# Fitting a minibinder to a p-cresol methylhydroxylase subunit

The surface this binder covers is part helix and part loop, with hydrophobic side chains beside exposed backbone. It belongs to a putative p-cresol methylhydroxylase subunit from Thauera. The structures and binding effects described here may be plausible, but all are computed and none is measured.

Target sequence: MMKKLLSVGTALMAALASGQIWAGGQTVVERGQAVFQEWCVSCHGIGPGHPGTQALDLRYQGALPGALEKRTDLTPEIVRAFVRNGISVMPFFRKVEISDAELDALGSYLSRSNPR

Starting binder, 91 residues: MKEIIEKLIEATKELEESNLKNFEEKKKEQSEILEKLKSAVKDEELYYGLDFIIKYLDGIDGSAKPIDKKDLRIFKEMLKRFLAILERREQ

Predicted structure:
Amino acid sequence: MMKKLLSVGTALMAALASGQIWAGGQTVVERGQAVFQEWCVSCHGIGPGHPGTQALDLRYQGALPGALEKRTDLTPEIVRAFVRNGISVMPFFRKVEISDAELDALGSYLSRSNPR
Amino acid sequence: MKEIIEKLIEATKELEESNLKNFEEKKKEQSEILEKLKSAVKDEELYYGLDFIIKYLDGIDGSAKPIDKKDLRIFKEMLKRFLAILERREQ
């Protein structure tokens, strides 16, 4: 019997689905950030020592930031395409590595600053 | 350079199959080989491709998460993709 009772002990049912809010569950964006930290940051992190960022900085020549976290034009669809297909030496990632749910979260994180 | 990358792919497969036996020694050996290749290439794209691969390998150190055979699958895929780049550049 797992209805929308989100009571952990005596937790409040403020709005049914929103009971998850107080339970300390991560937002989708926070889960996406965790995926980025686990799988992406070594190559795509901000600052020196990140070869993906370095390669993109060279490719873009200032037209776009090389650091993915600073992009404002990424969409979940573009993120999914690169993660599932790879490009150049960037590998693809299988569902057993980054699940579809994790990939959706990653897409939400990397598109968080996209005004569209 | 192709023959060296092919040998690294095979060595990574063997490391996977041995369930990470002698991982740190093998990692150091592969990193040193890749660094030598990187120092010898003049093509910037190949240079940064090797740098990308080296940094991924060096990051498999257990600090953020336990070392896992899945990380070697990813490393091996990077090597295979680099090999494909080398093959396309040869006429």
């Amino acid at each position: 019997m797992m209805k929308k009772l989100l009571s952990v002990g005596t937790a409040l049912m403020a709005a049914l689905a929103s009971g998850q809010i107080w339970a300390g569950g991560q937002t989708v964006v926070e889960r996406g950030q965790a995926v980025f930290q686990e799988w992406c940051v070594s190559c795509h992190g901000i600052g020196p020592g990140h070869p993906g960022t370095q390669a993109l900085d060279l490719r873009y020549q200032g037209a776009l930031p090389g650091a993915l976290e600073k992009r404002t034009d990424l969409t979940p669809e573009i993120v999914r395409a690169f993660v599932r297909n790879g490009i150049s030496v960037m590998p693809f990632f299988r569902k057993v590595e980054i699940s579809d749910a994790e990939l959706d979260a990653l897409g939400s994180y990397l598109s968080r600053s996209n005004p569209r | 350079m192709k023959e060296i990358i092919e040998k690294l792919i095979e060595a990574t497969k063997e490391l996977e199959e041995s369930n990470l036996k002698n991982f740190e020694e093998k990692k150091k050996e592969q990193s040193e080989i890749l660094e030598k290749l990187k120092s010898a290439v003049k093509d910037e794209e190949l240079y940064y491709g090797l740098d990308f691969i080296i940094k991924y390998l060096d990051g498999i150190d257990g600090s953020a998460k336990p070392i896992d055979k899945k990380d070697l699958r990813i490393f091996k895929e990077m090597l295979k993709r680099f090999l494909a780049i080398l093959e396309r550049r040869e006429q």

The binder's third helix lies by the target's P51 and Q54, and its fourth follows the target's loop from G86 to E97. Each trial alters the best design so far, and replacements carry forward only where stated.

## The fourth helix and its neighbor

The binder's D71 has no steady contact with the target. Is D71->N likely to strengthen binding?

No, it is probably neutral. Asparagine only grazes the target's W39, and removing the negative charge seems to matter little here.

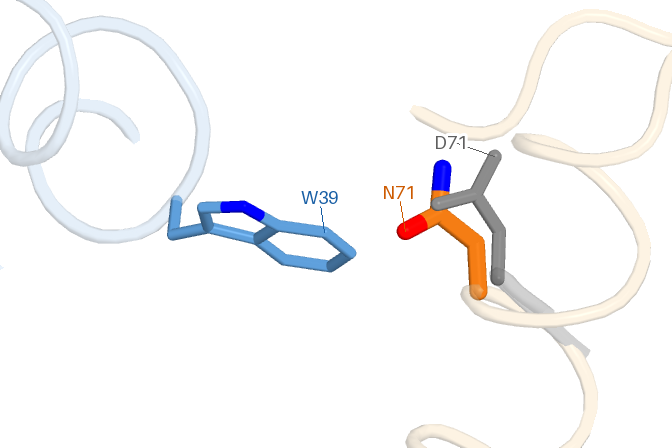
D71->N beside the target's W39, with the old side chain gray, the new one orange and target residues blue. In every panel, a dashed line is a polar contact in that particular model; the text follows the consensus of the predictions, so the two can differ.

The binder's E77 rests on the target's P91 and F92, while its R81 lies against G86 and V89 and hydrogen-bonds to the backbone of S88 and M90. Do E77->M and R81->K weaken the interaction?

No, the predicted interaction is essentially unaffected. Methionine keeps glutamate's contacts. Lysine bonds to the target's N85 backbone and lies along S88, V89 and M90, so long side chains may offer comparable ways to cover this loop.

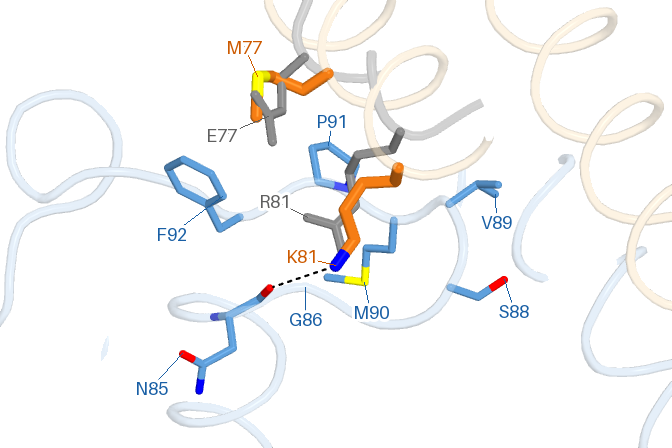
E77->M and R81->K with the target's N85 through F92.

The binder's D51 only brushes the target's P51 and Q54. Which way does affinity move with D51->S?

Upward, in the prediction, and serine is kept. It hardly touches the target's P51, but the binder's Y48, I53 and K55 gain contacts with the target's A55, V89 and S42, respectively. A smaller, uncharged residue may let the third helix settle closer.

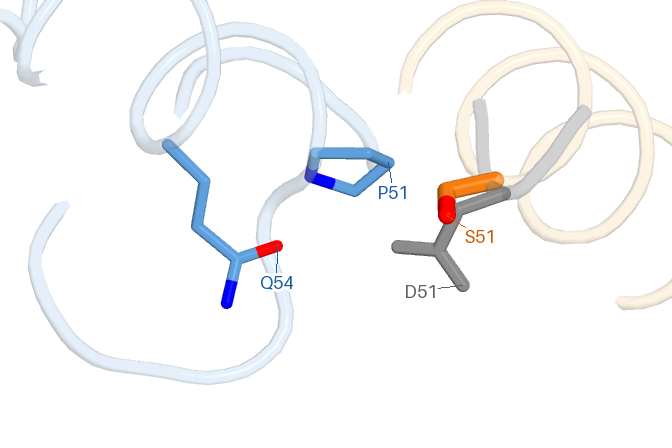
D51->S near the target's P51 and Q54.

## Along the target's P91 and F92

The binder's R73 bonds to the target's F92 backbone, forms a salt bridge with E97 and lies against F92 and the like-charged R94. Its M78 rests on V89 and P91. Are R73->V and M78->I likely to strengthen binding?

No, they probably weaken it greatly, and no reliable pose emerges. Valine cannot supply arginine's polar bonds, though isoleucine's branched shape could also contribute.

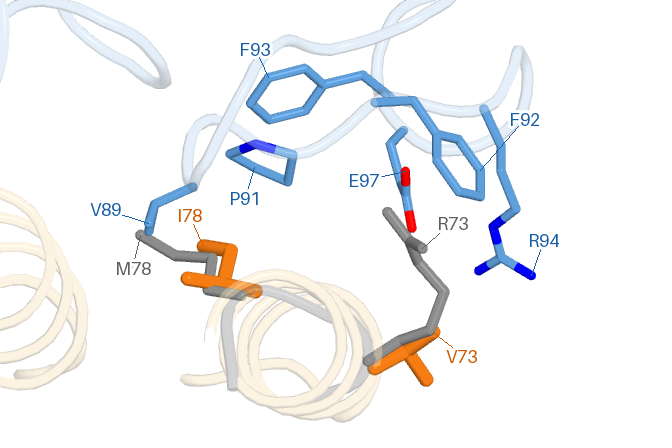
R73->V and M78->I laid onto the earlier design's pose, with the target's V89, P91, F92 and E97.

The binder's I74 nestles against the target's W39, P91, F93 and E97, beside R73 and its bonds to F92 and E97. Do R73->D and I74->L weaken the interaction?

Yes, the predicted loss is large, and the binder's placement becomes uncertain. Aspartate could repel the target's E97, but leucine's part cannot be separated out.

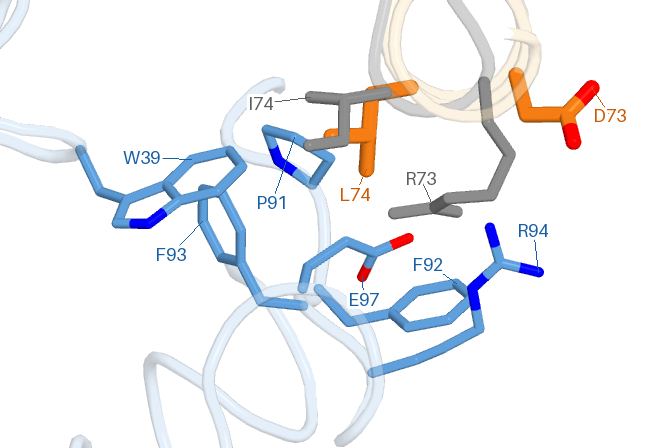
R73->D and I74->L with the target's W39, P91, F93 and E97.

The binder's S51 skims the target's P51, and its E77 sits on P91 and F92. Where does affinity go with S51->Q and E77->L?

Steeply downward, as modelled, with no trustworthy pose. Glutamine might crowd a spot that suits serine, or leucine might fit the loop poorly.

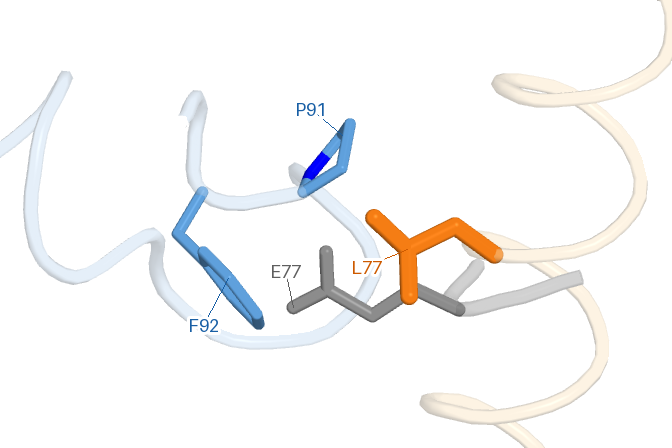
E77->L by the target's P91 and F92.

The binder's E77 still lies on the target's P91 and F92. Is E77->Q alone likely to strengthen binding?

No, it is probably neutral. Glutamine keeps both contacts and bonds to the target's F92 backbone. The binder's E45 gains a hydrogen bond to the target's S88, while its R81 loses packing there. The negative charge at 77 appears dispensable.

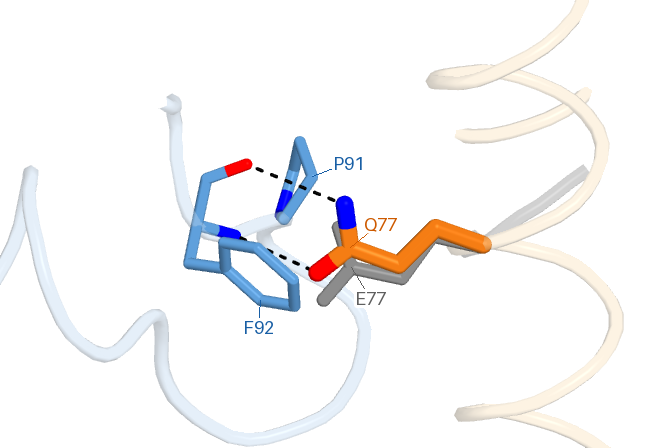
E77->Q with the target's P91 and F92.

The binder's K55 lies across the target's S42, C43 and P51 and bonds to the G49 backbone, while its E77 meets P91 and F92. Do K55->Y and E77->W weaken the interaction?

Yes, severely, according to the prediction, which settles on no dependable pose. Either bulky ring could be responsible, and tyrosine also removes lysine's bonding amine.

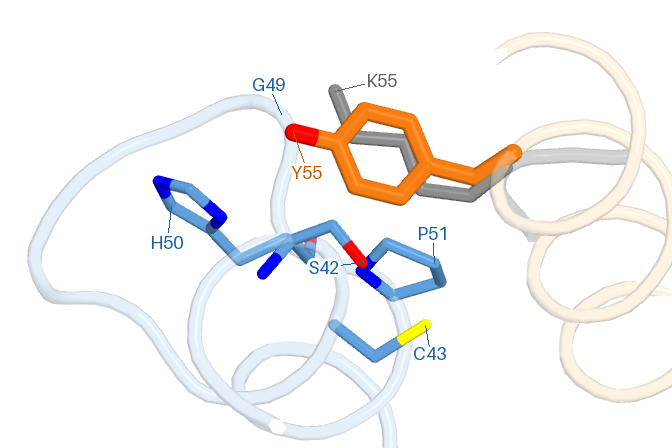
K55->Y laid onto the earlier design's pose, with the target's S42, C43, G49 and P51.

The binder's R81 bonds to the target's N85 and S88 backbone and covers G86, S88 and V89, with E77 nearby on P91 and F92. Which direction does affinity take with E77->R and R81->Y?

It is expected to stay put. The new arginine forms a salt bridge with the target's E97 but approaches the positive R94. Tyrosine keeps a bond to the S88 backbone and spreads over V89 through F92. Gains and losses may cancel.

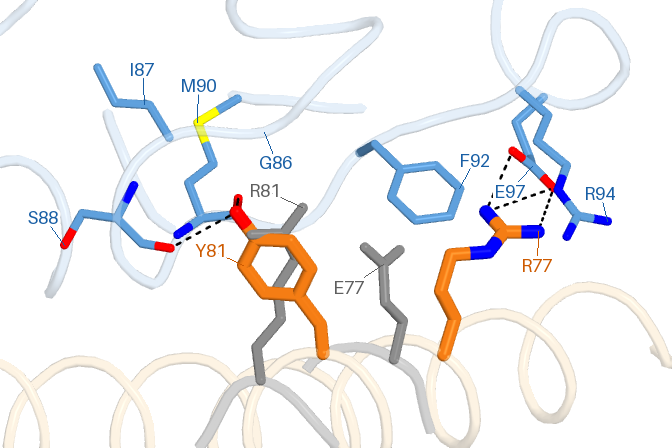
E77->R and R81->Y with the target's S88, M90, F92, R94 and E97.

## The third helix and the edges of the site

The binder's Y48 leans on the target's A55 and L58, and its K69 has no lasting contact. Are Y48->I and K69->R likely to strengthen binding?

Yes, likely, and both are kept. Isoleucine rests on the target's Q54 and A55, while arginine still finds no steady partner. A compact hydrophobic group may suit this helical surface, though neither replacement is tried alone.

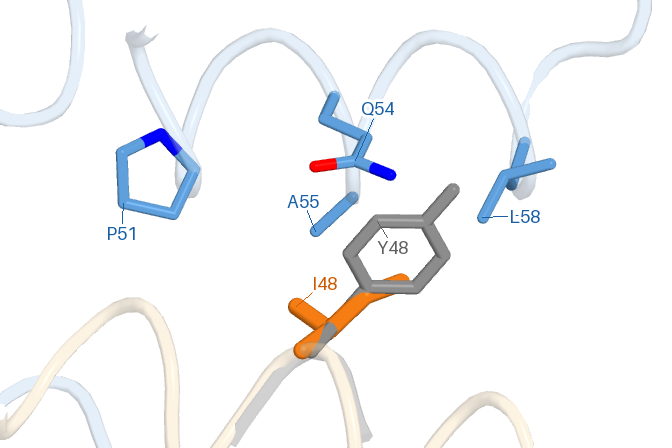
Y48->I with the target's P51, Q54, A55 and L58.

The binder's S51 now sits against the target's P51, with E77 still on P91 and F92. Do S51->T and E77->I weaken the interaction?

Yes, the computed interaction is far weaker, and no convincing pose remains. Both new residues branch close to the backbone, which helices tend to disfavor. As with the glutamine and leucine pair, crowding at 51 is possible but unproven.

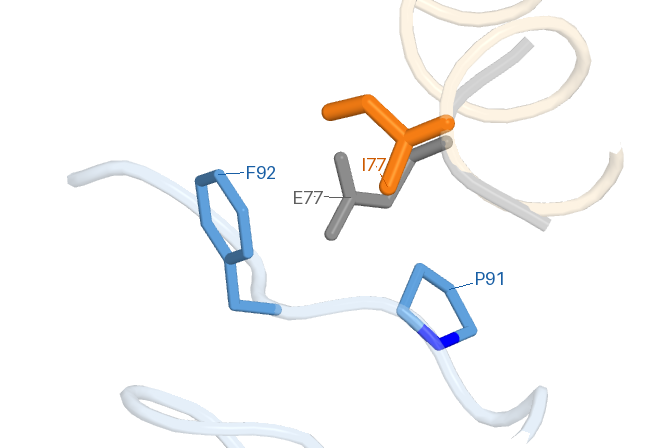
E77->I by the target's P91 and F92.

The binder's I48 touches the target's Q54 and A55, and its K55 spans S42, C43 and P51 while bonding to the G49 backbone. How does affinity move with I48->F and K55->E?

Downward, by prediction. Phenylalanine adds contact with the target's L58. Glutamate keeps lysine's packing but cannot donate the backbone bond, and the binder's F52 loses the target's C43. The missing bond is a plausible cause, although the ring may share in it.

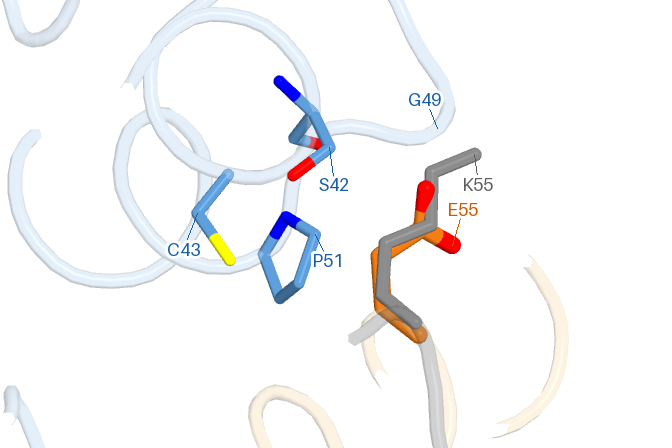
K55->E with the target's S42, C43, G49 and P51.

The binder's K70 lies against the target's V96 and E97. Is K70->Y likely to strengthen binding?

No, it is probably neutral. Tyrosine keeps those contacts, reaches the target's W39 and bonds to the V96 backbone. The contacts do not explain why this brings no gain.

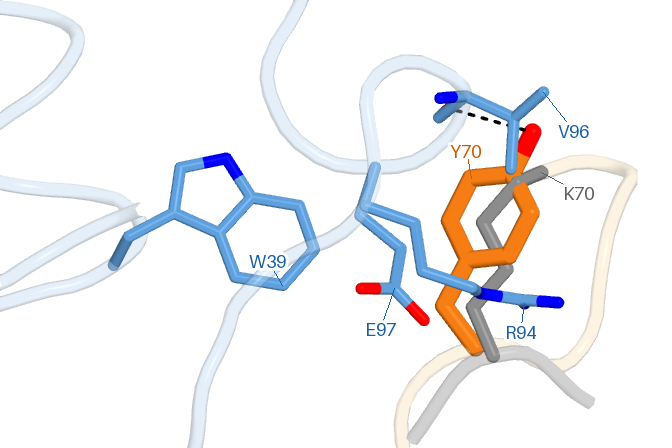
K70->Y with the target's W39, V96 and E97.

## Around the target's P51 and W39

The binder's K55 bonds to the target's G49 backbone beside S42, C43 and P51, and its R81 bonds to the N85 and S88 backbone. Do K55->R and R81->K weaken the interaction?

Yes, the predicted weakening is large, leaving the pose unresolved. Both preserve charge, so shape presumably matters. Lysine at 81 is tolerated in the earlier pairing, which casts suspicion on arginine at 55 without isolating it.

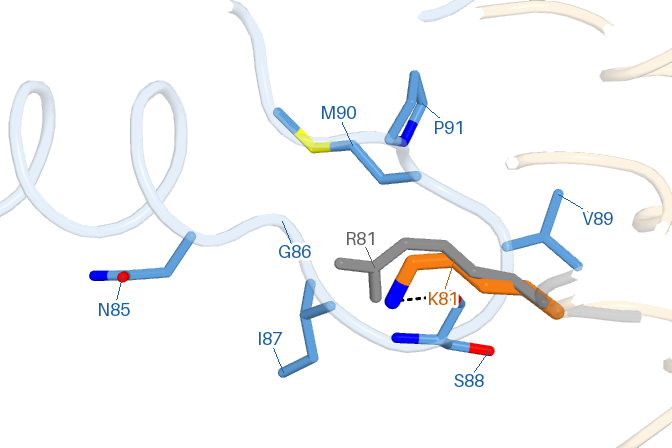
R81->K with the target's N85 through P91.

The binder's K55 still bonds to the target's G49 backbone and covers S42, C43 and P51. Which way does affinity move with K55->I alone?

Downward, in the model. Isoleucine retains the target's S42 and P51 but loses C43 and the G49 bond. In this pose the site seems to prefer a slender, flexible chain ending in a hydrogen-bond donor.

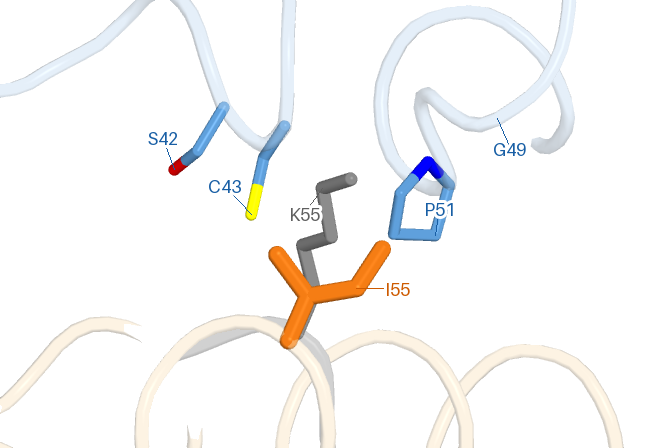
K55->I with the target's S42, C43, G49 and P51.

The binder's K70 touches the target's V96 and E97, and its R73 bonds to E97 and the F92 backbone. Are K70->H and R73->E likely to strengthen binding?

No, they probably weaken it sharply, and the pose cannot be trusted. Positive charge beside the target's E97 gives way to negative, suggesting repulsion. Every trial removing R73 so far fares poorly, though each includes another replacement.

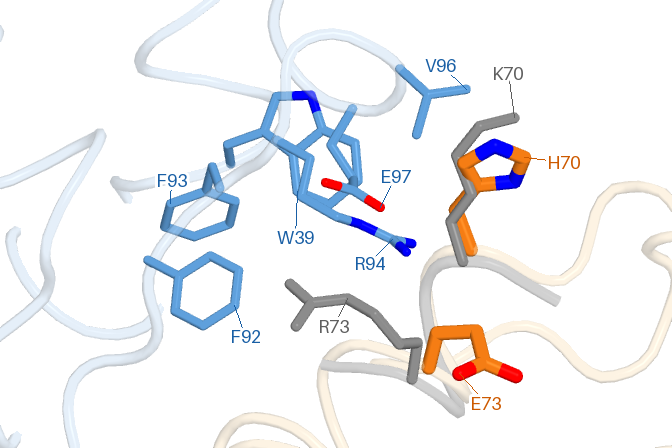
K70->H and R73->E with the target's F92, R94, V96 and E97.

The binder's F52 covers the target's C43, P51, G52 and V89, while its D71 only glances off W39. Do F52->I and D71->K weaken the interaction?

No, it is predicted to tighten, and both carry forward. Isoleucine gives up the target's C43 but keeps the rest. Lysine lies against W39, which the binder's K70 now also reaches as I74 lets go. Lysine's long chain may suit that aromatic face better than aspartate or asparagine, but the credit belongs to the pair.

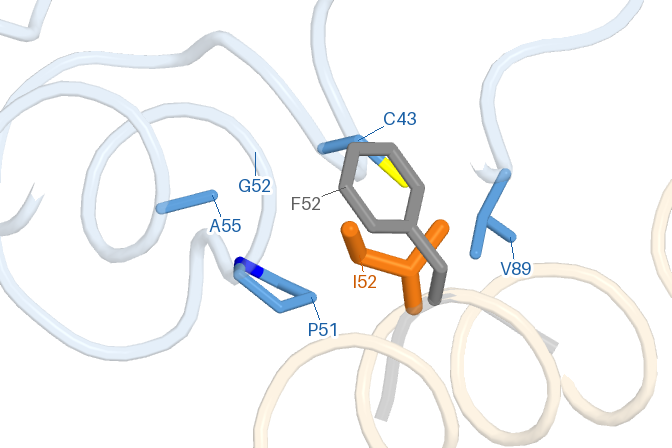
F52->I with the target's C43, P51, G52, A55 and V89.

The binder's K55 now rests on the target's S42 and P51, still bonded to the G49 backbone, and its M78 meets V89 and P91. Where does affinity move with K55->Y and M78->L?

Far downward, as computed. Leucine keeps methionine's contacts, whereas tyrosine touches the target's S42, G49 and P51 without the hydrogen bond. The binder's I53 also loses the target's V89. This fits a preference for lysine at 55, though leucine is not cleared.

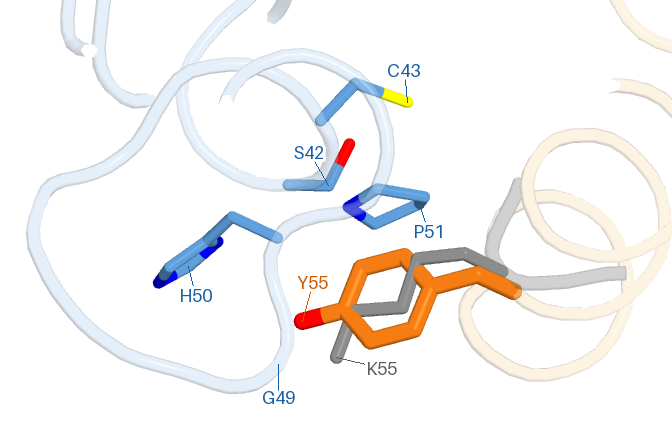
K55->Y with the target's S42, C43, G49 and P51.

The binder's I67 has no steady target contact, and its E77 lies on the target's P91 and F92. Are I67->K and E77->W likely to strengthen binding?

Yes, likely, and both are kept. Lysine stays clear of the target, while tryptophan settles against its P91, F93 and E97. The pose shifts: the binder's K70 forms a salt bridge with the target's E38, and its Y56 reaches C43. A broad ring plausibly suits the proline and phenylalanine, although it is not tested alone. Its earlier poor result may reflect K55->Y or the different surrounding sequence.

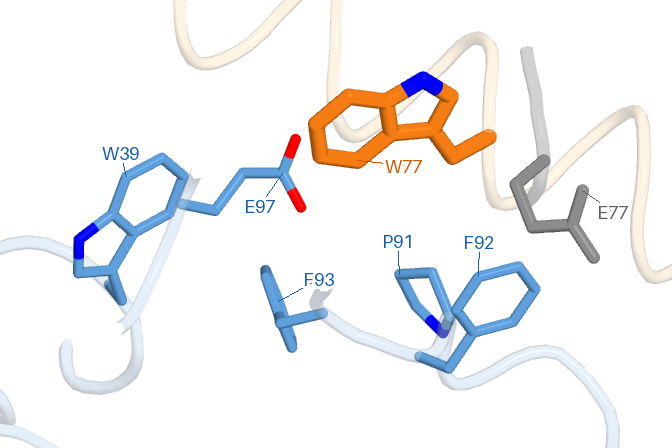
E77->W with the target's W39, P91, F92, F93 and E97.

## What this target wants from a binder

The best design overall carries Y48->I, D51->S, F52->I, I67->K, K69->R, D71->K and E77->W. Its modelled interface is confident, and it is predicted to bind far better than the start.

Its sequence: MKEIIEKLIEATKELEESNLKNFEEKKKEQSEILEKLKSAVKDEELYIGLSIIIKYLDGIDGSAKPKDRKKLRIFKWMLKRFLAILERREQ

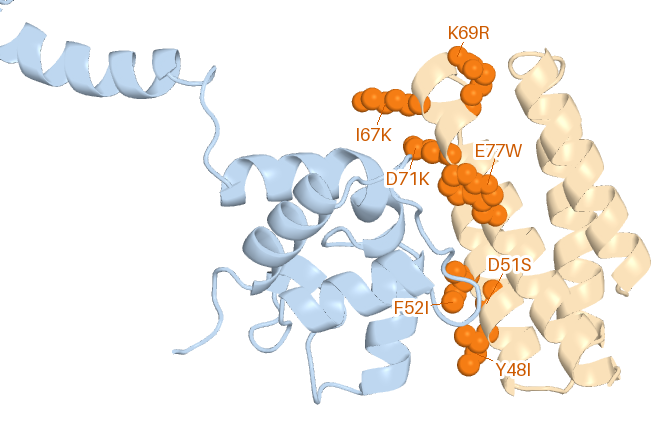
The whole final complex, with the target pale blue, the binder pale orange and side chains that differ from the start as orange spheres.

The predictions favor hydrophobic cover for the target's V89, P91 and F93, supplied by the binder's I52, I53, W77, M78 and F82. The binder's R81 adds hydrogen bonds to the target's N85, S88 and M90 backbone, though lysine and tyrosine are tolerated there in particular pairings. At the target's helices, the binder's K70 pairs with E38 and joins I74 on W39, while its Y56 covers S42 and C43.

They also favor a small serine at binder position 51 and lysine at 55, where every replacement tried accompanies a predicted loss. That lysine ends up on the target's P51 and Q54, so the G49 bond may matter only in the earlier pose. Likewise, R73 is worth keeping on the evidence of paired trials, although it is not among the final contacts.

The changes to avoid, as far as these predictions go, are larger residues at 51, acidic or short branched residues at 55 and 73, and tyrosine or arginine at 55. Extra contacts alone do not assure a predicted gain.